The target is a hydrogenase from Candidatus Thermoplasmatota.

Target sequence: MDLNQLLEELKRVSGGEGFVQDQEMSKTSRRRRVWVTADRRNFRSVILKLVEMYTYPQLSFIVAQDLGDRLQLIYSFEVNSGKPLEAVEVSVKVDIPKDDPRIATITDMFPGAEVYEREAQEMIGVDVVGLPDKRRLLIPEDFPEGVFPLRLDEKGIPPELWKKKSPHPLEGDGNE

Starting binder sequence: MKKYSYFEILLKLAKYQFKRASSDPEVKEEMLKQFKKFYNRFKDFFDDEEKKEFEKAYNKMKNM

Predicted starting complex, target first:
Amino acid sequence: MDLNQLLEELKRVSGGEGFVQDQEMSKTSRRRRVWVTADRRNFRSVILKLVEMYTYPQLSFIVAQDLGDRLQLIYSFEVNSGKPLEAVEVSVKVDIPKDDPRIATITDMFPGAEVYEREAQEMIGVDVVGLPDKRRLLIPEDFPEGVFPLRLDEKGIPPELWKKKSPHPLEGDGNE
Amino acid sequence: MKKYSYFEILLKLAKYQFKRASSDPEVKEEMLKQFKKFYNRFKDFFDDEEKKEFEKAYNKMKNM
């Protein structure tokens, strides 16, 4: 499939922006990427389009970021994975407002997304609506509730906790 | 048993996400920008060792 055709299909569904990268790096390596933006109301439709167009699209990861004025999730998929020179990485960027930080789960289409979605909740405090399991994965159980380490705003680690709190785990915190 | 500092949690999570996404140049570039934003916002709260650890992590990620 032509990457420009793929991009146009995804943009038609998303209503957003996008671009392609299709570059031969060597005889055995090719950079094939499609990027699109989607509103959180449309992003599921973009992802469904991938499931419709390809037999087994794979979710590679979800990245959670605080852009300052808004939160963002980047969903990265790989399609045609069994074809090294035909494989395409597809990224869907979704902005989430900080005053209503909700986004729908994709675990109905990609059960493996649960881990990434739980991590995003821990890291930046998005609420993934419909997520079956919301338990923490990475952050210790005694880490303060409502504090999200990858936030740049008041919901991040408070300045006073950087200086005054827990000893560095590698310093004299030996077996008791 | 105490096994973390807040600084260590920040670095752990940032490195964790980055390692997964480092093969994607567009995501890598976005994440490096975010890592720099964290440093610039919080550097006045870091001691000298933490600044060194942060810079070391940034350079390692940049060269991946």
């Amino acid at each position: 499939m032509d990457l420009n055709q793929l991009l146009e299909e995804l943009k038609r569904v998303s209503g957003g922006e996008g671009f392609v990268q299709d570059q031969e790096m060597s005889k055995t390596s090719r950079r094939r990427r499609v990027w699109v933006t989607a509103d959180r109301r449309n992003f599921r439709s973009v992802i469904l389009k991938l499931v419709e167009m390809y037999t087994y699209p794979q979710l590679s990861f979800i990245v959670a970021q605080d852009l300052g004025d808004r939160l963002q999730l980047i969903y990265s998929f790989e399609v045609n994975s069994g074809k090294p020179l035909e494989a395409v990485e597809v990224s869907v960027k979704v902005d989430i407002p900080k005053d209503d930080p909700r986004i729908a789960t994709i675990t109905d289409m990609f059960p493996g997304a649960e881990v990434y979605e739980r991590e995003a909740q821990e890291m930046i405090g998005v609420d993934v609506v419909g997520l079956p399991d919301k338990r923490r994965l990475l952050i210790p159980e005694d880490f303060p509730e409502g504090v999200f380490p990858l936030r740049l705003d008041e919901k991040g680690i408070p300045p006073e906790l950087w200086k005054k709190k827990s000893p560095h785990p590698l310093e004299g915190d030996g077996n008791e | 048993m105490k096994k973390y500092s807040y600084f260590e949690i920040l670095l752990k999570l940032a490195k964790y996400q980055f390692k997964r996404a480092s093969s994607d140049p567009e995501v890598k570039e976005e994440m490096l920008k975010q890592f720099k934003k964290f440093y610039n916002r919080f550097k006045d709260f870091f001691d000298d060792e933490e600044k060194k650890e942060f810079e070391k992590a940034y350079n390692k990620m940049k060269n991946m």

All structures and outcomes described here were predicted by computer, and none was measured in a laboratory.

## Asp24Leu

Asp24Leu, in the loop after the binder's first helix, left predicted binding about the same and was not kept. Aspartate had formed a salt bridge with target Arg33 while lying near the like-charged Glu89. Leucine instead rested against target Trp35 and Phe61, apparently an even trade of mixed electrostatics for hydrophobic contact.

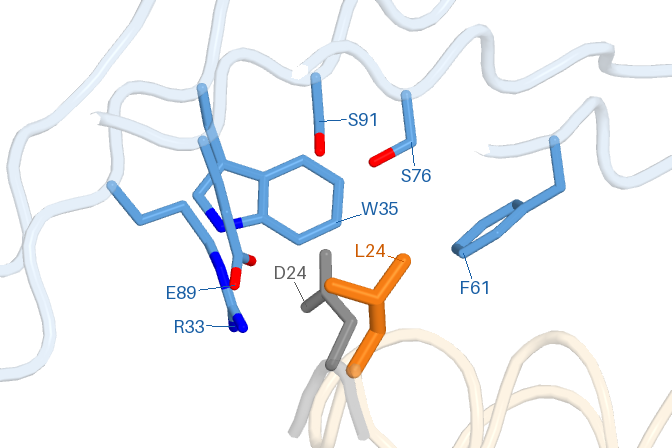
Asp24Leu, with the old side chain in gray, the new one in orange, and target residues including Arg33, Trp35 and Phe61 in blue. The close-ups each come from a single predicted structure, whose polar contacts are dashed; the description keeps to bonds found in a majority of the models.

## Tyr4Leu

With Tyr4Leu, in the binder's short strand, the modelled interaction got stronger, and this variant became the parent sequence. Tyrosine's packing against target Pro140 and Phe143 was lost, as was its hydrogen bond to Asp142. In exchange, backbone hydrogen bonds joined binder Leu4 to target Ser166 and binder Tyr6 to target Lys164. The gain probably came from letting the binder's backbone pair with this target strand.

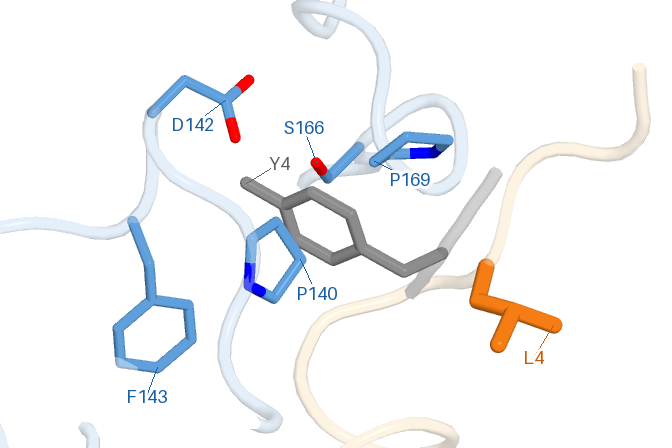
Tyr4Leu with target Pro140, Asp142, Phe143 and Ser166.

## Phe42His

Phe42His, in the binder's second helix, made little difference to predicted binding and was dropped. Histidine kept phenylalanine's contacts with target Leu152 and Trp162 but not Pro159, suggesting that a smaller, more polar ring sufficed.

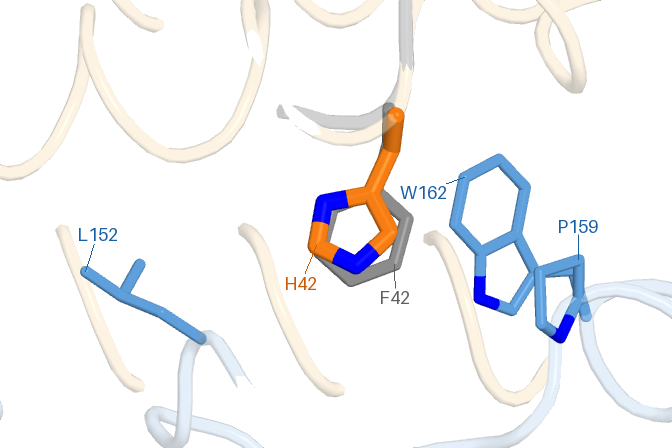
Phe42His with target Leu152, Pro159 and Trp162.

## Tyr6Asp

The Tyr6Asp variant, altered at the start of the binder's first helix, was predicted to bind far worse. Tyrosine had lain against target Phe143, Pro144, Ile157, Leu161, Trp162 and Lys164, with backbone hydrogen bonds to Trp162 and Lys164. Aspartate retained only the Ile157 contact, and binder Leu4 lost its bond to target Ser166. A short, charged side chain probably suited this hydrophobic patch poorly and unsettled the adjoining strand.

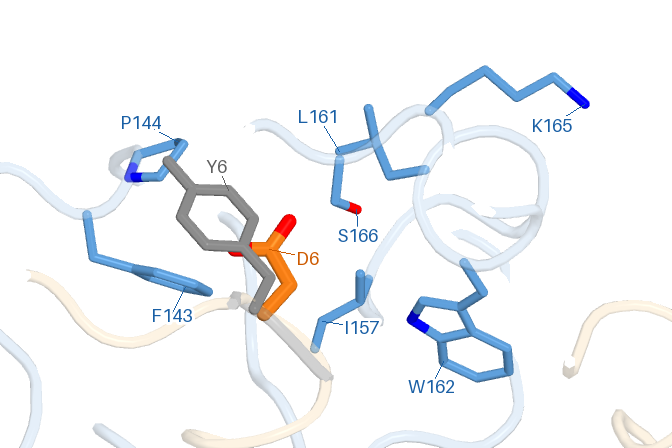
Tyr6Asp with target Phe143, Pro144, Ile157, Leu161 and Trp162.

## Ala21Arg

Predicted binding held steady with Ala21Arg, late in the binder's first helix, so alanine stayed. Arginine preserved the contact with target Phe61, reached Tyr116, hydrogen-bonded to the Ile62 backbone and formed a salt bridge with Glu119. However, binder Tyr16 lost its hold on target Glu119 and Met123, which may have cancelled the gain.

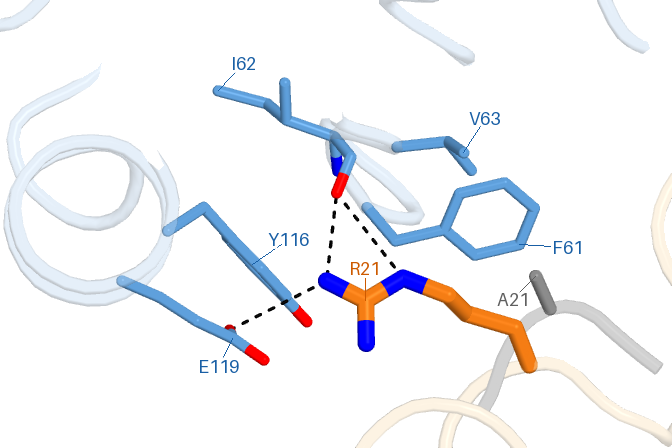
Ala21Arg with target Phe61, Ile62, Tyr116 and Glu119.

## Met1Ile

Met1Ile, at the binder's N-terminus, scarcely changed the strength of the modelled interaction and was not adopted. Methionine had touched target Pro169, whereas isoleucine found no lasting partner, so that contact seemed dispensable.

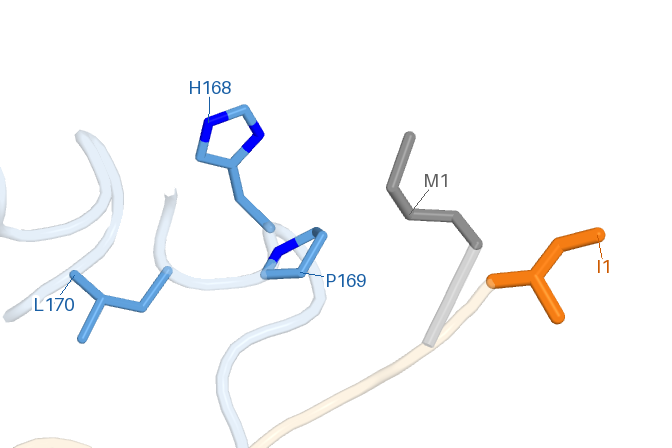
Met1Ile with target His168, Pro169 and Leu170.

## Tyr6Ile

The modelled interaction got weaker with Tyr6Ile in the binder's first helix. Isoleucine still met target Phe143, Ile157 and Trp162, but no longer reached Pro144, Leu161 or Lys164, and the backbone hydrogen bonds from binder positions 6 and 7 disappeared. The penalty was smaller than with aspartate, suggesting that hydrophobicity helped but could not replace the reach of tyrosine, which was retained.

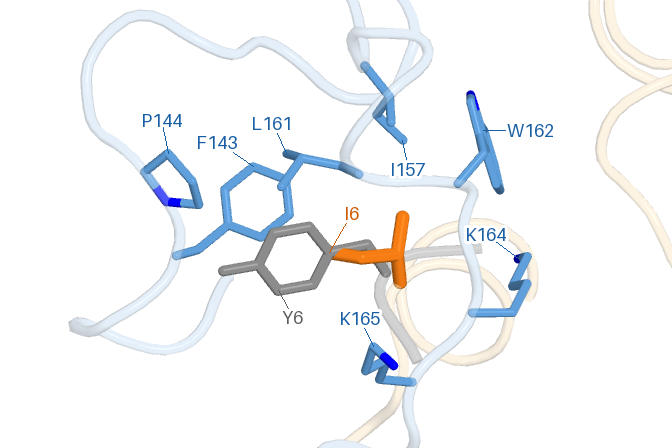
Tyr6Ile with target Phe143, Pro144, Ile157, Leu161 and Trp162.

## Ser23Arg

Ser23Arg, in the loop after the binder's first helix, was predicted to bind much like the parent sequence and was set aside. Serine had only grazed target Arg33, and arginine merely brushed Arg33, Ser60 and Phe61.

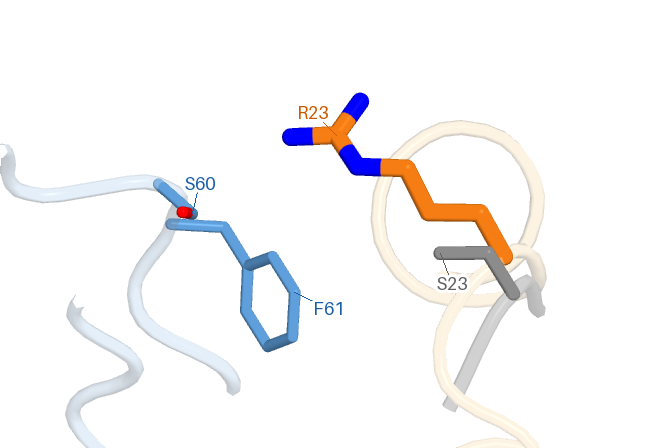
Ser23Arg with target Ser60 and Phe61.

## Lys2Ser

Lys2Ser, in the binder's N-terminal loop, had no clear effect on predicted binding and was not kept. A backbone hydrogen bond with target His168 gave way to glancing contacts with Pro169, Glu171 and Asp173. As with Met1Ile, the binder's tip appeared to contribute little.

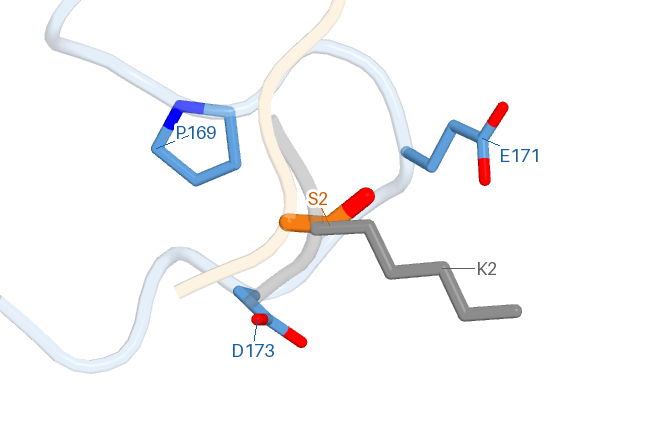
Lys2Ser with target Pro169, Glu171 and Asp173.

## Tyr16Arg

After Tyr16Arg, in the binder's first helix, the modelled interaction was about as strong as before, and tyrosine stayed. A salt bridge replaced the hydrogen bond to target Glu119, and contact with Leu138 persisted. Binder positions 13 and 16 both lost touch with target Met123, possibly offsetting the new charge pair.

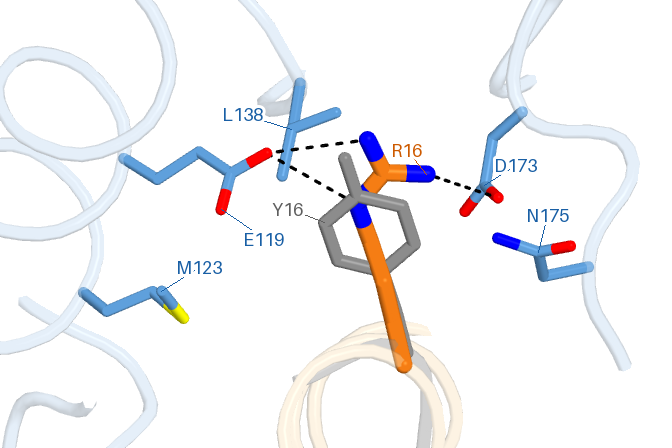
Tyr16Arg with target Glu119, Met123 and Leu138.

## Arg20Gln

Arg20Gln, also in the binder's first helix, was predicted to bind better and joined Tyr4Leu in the parent sequence. Glutamine stayed against target Tyr116 but gave up arginine's Phe61 contact and Glu119 salt bridge. Nearby, binder Asp24 gained contact with target Phe61 and a hydrogen bond to target Gln23, which binder Pro25 also now touched. The shorter, neutral side chain may have let this turn of the binder settle against the target.

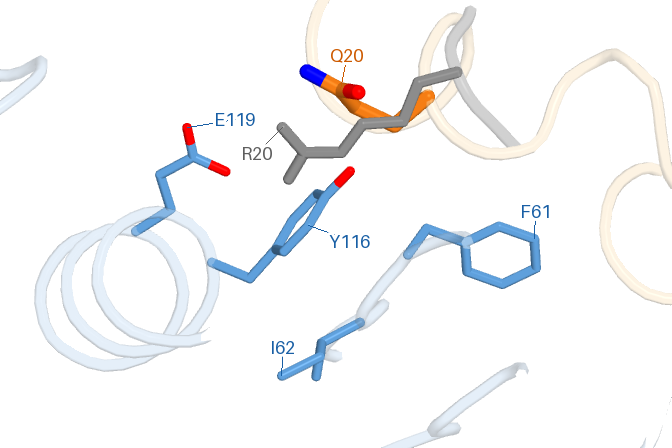
Arg20Gln with target Phe61, Tyr116 and Glu119.

## Lys15Tyr

Lys15Tyr, in the binder's first helix, weakened the modelled interaction and was discarded. Lysine had rested against target Glu176, while tyrosine only skimmed Gly174. Further along, binder Asp24 and Pro25 exchanged their contacts with target Gln23 and Phe61 for packing against Arg33 and Arg31. These shifts did not clearly explain the decline.

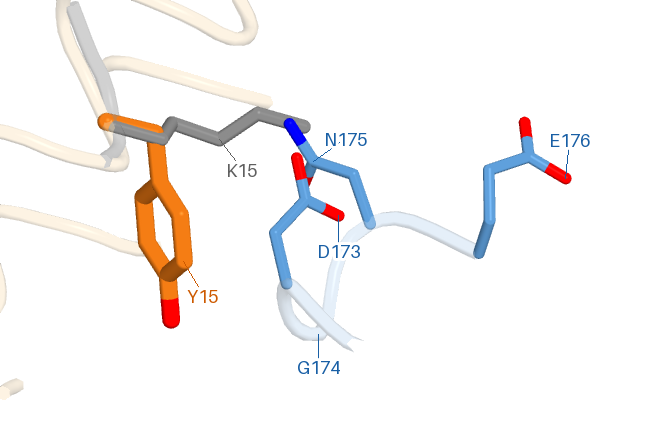
Lys15Tyr with target Gly174 and Glu176.

## Tyr16Arg alongside Gln20

Repeated in a parent sequence that now carried Gln20, Tyr16Arg was predicted to bind worse and was not kept. Arginine again formed a salt bridge with target Glu119 and touched Leu138. This time binder Leu13 lost target Ile139, and binder Asp24 and Pro25 lost target Gln23. The cause was uncertain, but tolerance at position 16 seemed to depend on its neighbor one helical turn away.

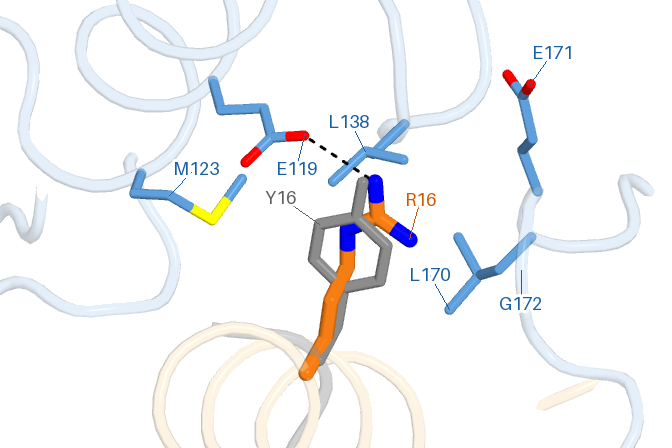
Tyr16Arg with target Glu119, Met123, Leu138 and Glu171.

## Ser5Thr

Ser5Thr, in the binder's strand, brought no appreciable change in predicted binding, so serine remained. Threonine, generally comfortable in strands, kept the contact with target Lys163 and added Lys165 without evident benefit.

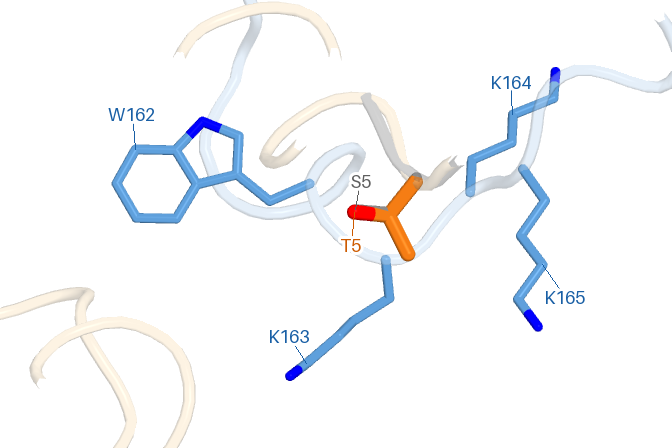
Ser5Thr with target Lys163 and Lys165.

## Lys15His

The Lys15His variant was predicted to bind about as well as the parent sequence and was not carried forward. Histidine, in the binder's first helix, lost the contact with target Glu176 and found no stable replacement. Losing that contact was therefore unlikely to account for the tyrosine result on its own.

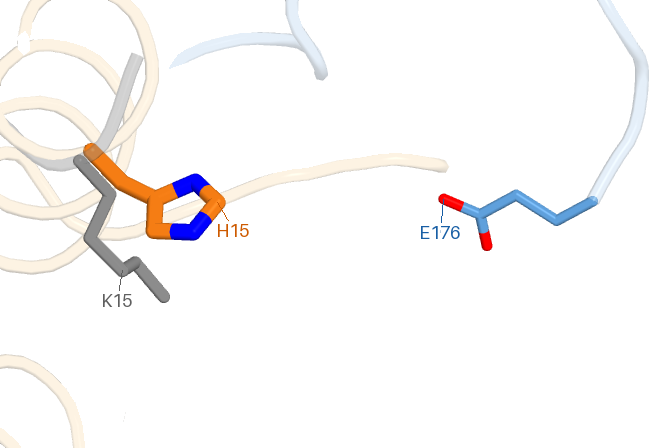
Lys15His with target Glu176.

## Glu26Asp

Glu26Asp, early in the binder's second helix, left predicted affinity essentially unchanged, and glutamate stayed. The salt bridge moved from target Arg33 to Arg31, the hydrogen bond moved from Gln23 to Gln21, and aspartate met Trp35. Binder Asp24 and Pro25 also released target Gln23, so those contacts appeared replaceable.

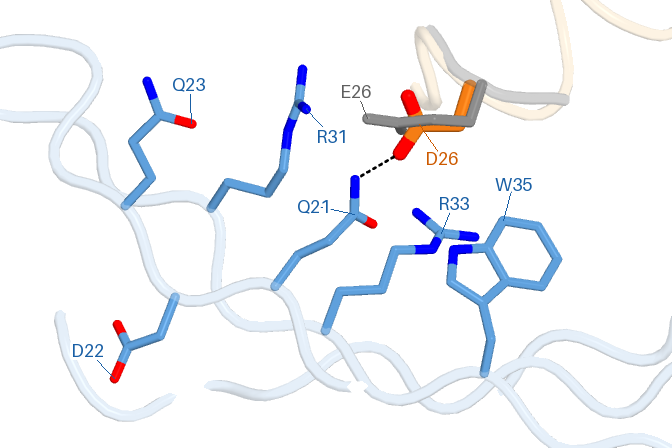
Glu26Asp with target Gln21, Gln23, Arg31, Arg33 and Trp35.

## Glu30Asn

With Glu30Asn, in the binder's second helix, the modelled interaction became far weaker, and the substitution was dropped. Glutamate had formed a salt bridge with target Lys93, whereas the shorter, uncharged asparagine made only marginal contact with Lys93 and Gln65. Binder Gln20 also lost target Tyr116, and binder Asp24 and Pro25 lost target Gln23. The charge pair may have anchored this whole region.

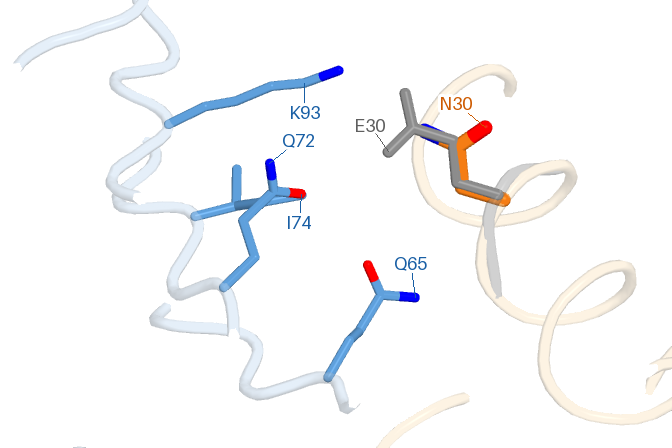
Glu30Asn with target Gln65, Gln72, Ile74 and Lys93.

## What the predictions favored

The best design carried Tyr4Leu and Arg20Gln and was predicted to bind far better than the starting binder.

Final binder sequence: MKKLSYFEILLKLAKYQFKQASSDPEVKEEMLKQFKKFYNRFKDFFDDEEKKEFEKAYNKMKNM

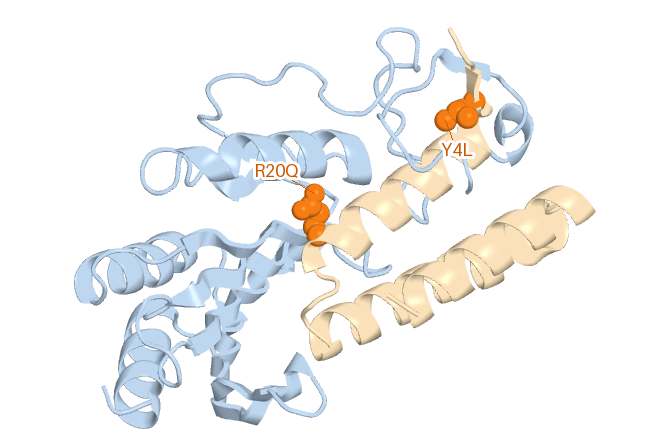
The final complex, with the target in pale blue, the binder in pale orange, and the Tyr4Leu and Arg20Gln side chains as orange spheres.

The predictions favored a large aromatic residue at binder position 6, where tyrosine spanned the target patch around Phe143, Ile157 and Trp162, and glutamate at position 30, opposite target Lys93. They preferred leucine to tyrosine at position 4, accompanied by backbone pairing with target Lys164 and Ser166, and glutamine to arginine at position 20. Both gains sacrificed direct side-chain contacts while neighboring residues acquired new ones.

Hydrophobic side chains supplied much of the remaining modelled interface. Binder Ile9, Leu10 and Leu13 covered the target surface around Leu138, Pro140 and Pro149, while binder Phe7, Phe38, Phe42, Phe45 and Phe46 gathered around target Trp162. Of these, only Phe42 was varied, so their individual importance remained uncertain.

The predictions argued most strongly against aspartate at binder position 6 and asparagine at 30, and also against isoleucine at 6, tyrosine at 15, and arginine at 16 once Gln20 was present. The substitutions tried at binder positions 1, 2, 5, 21, 23, 24, 26 and 42 were tolerated but offered no predicted gain.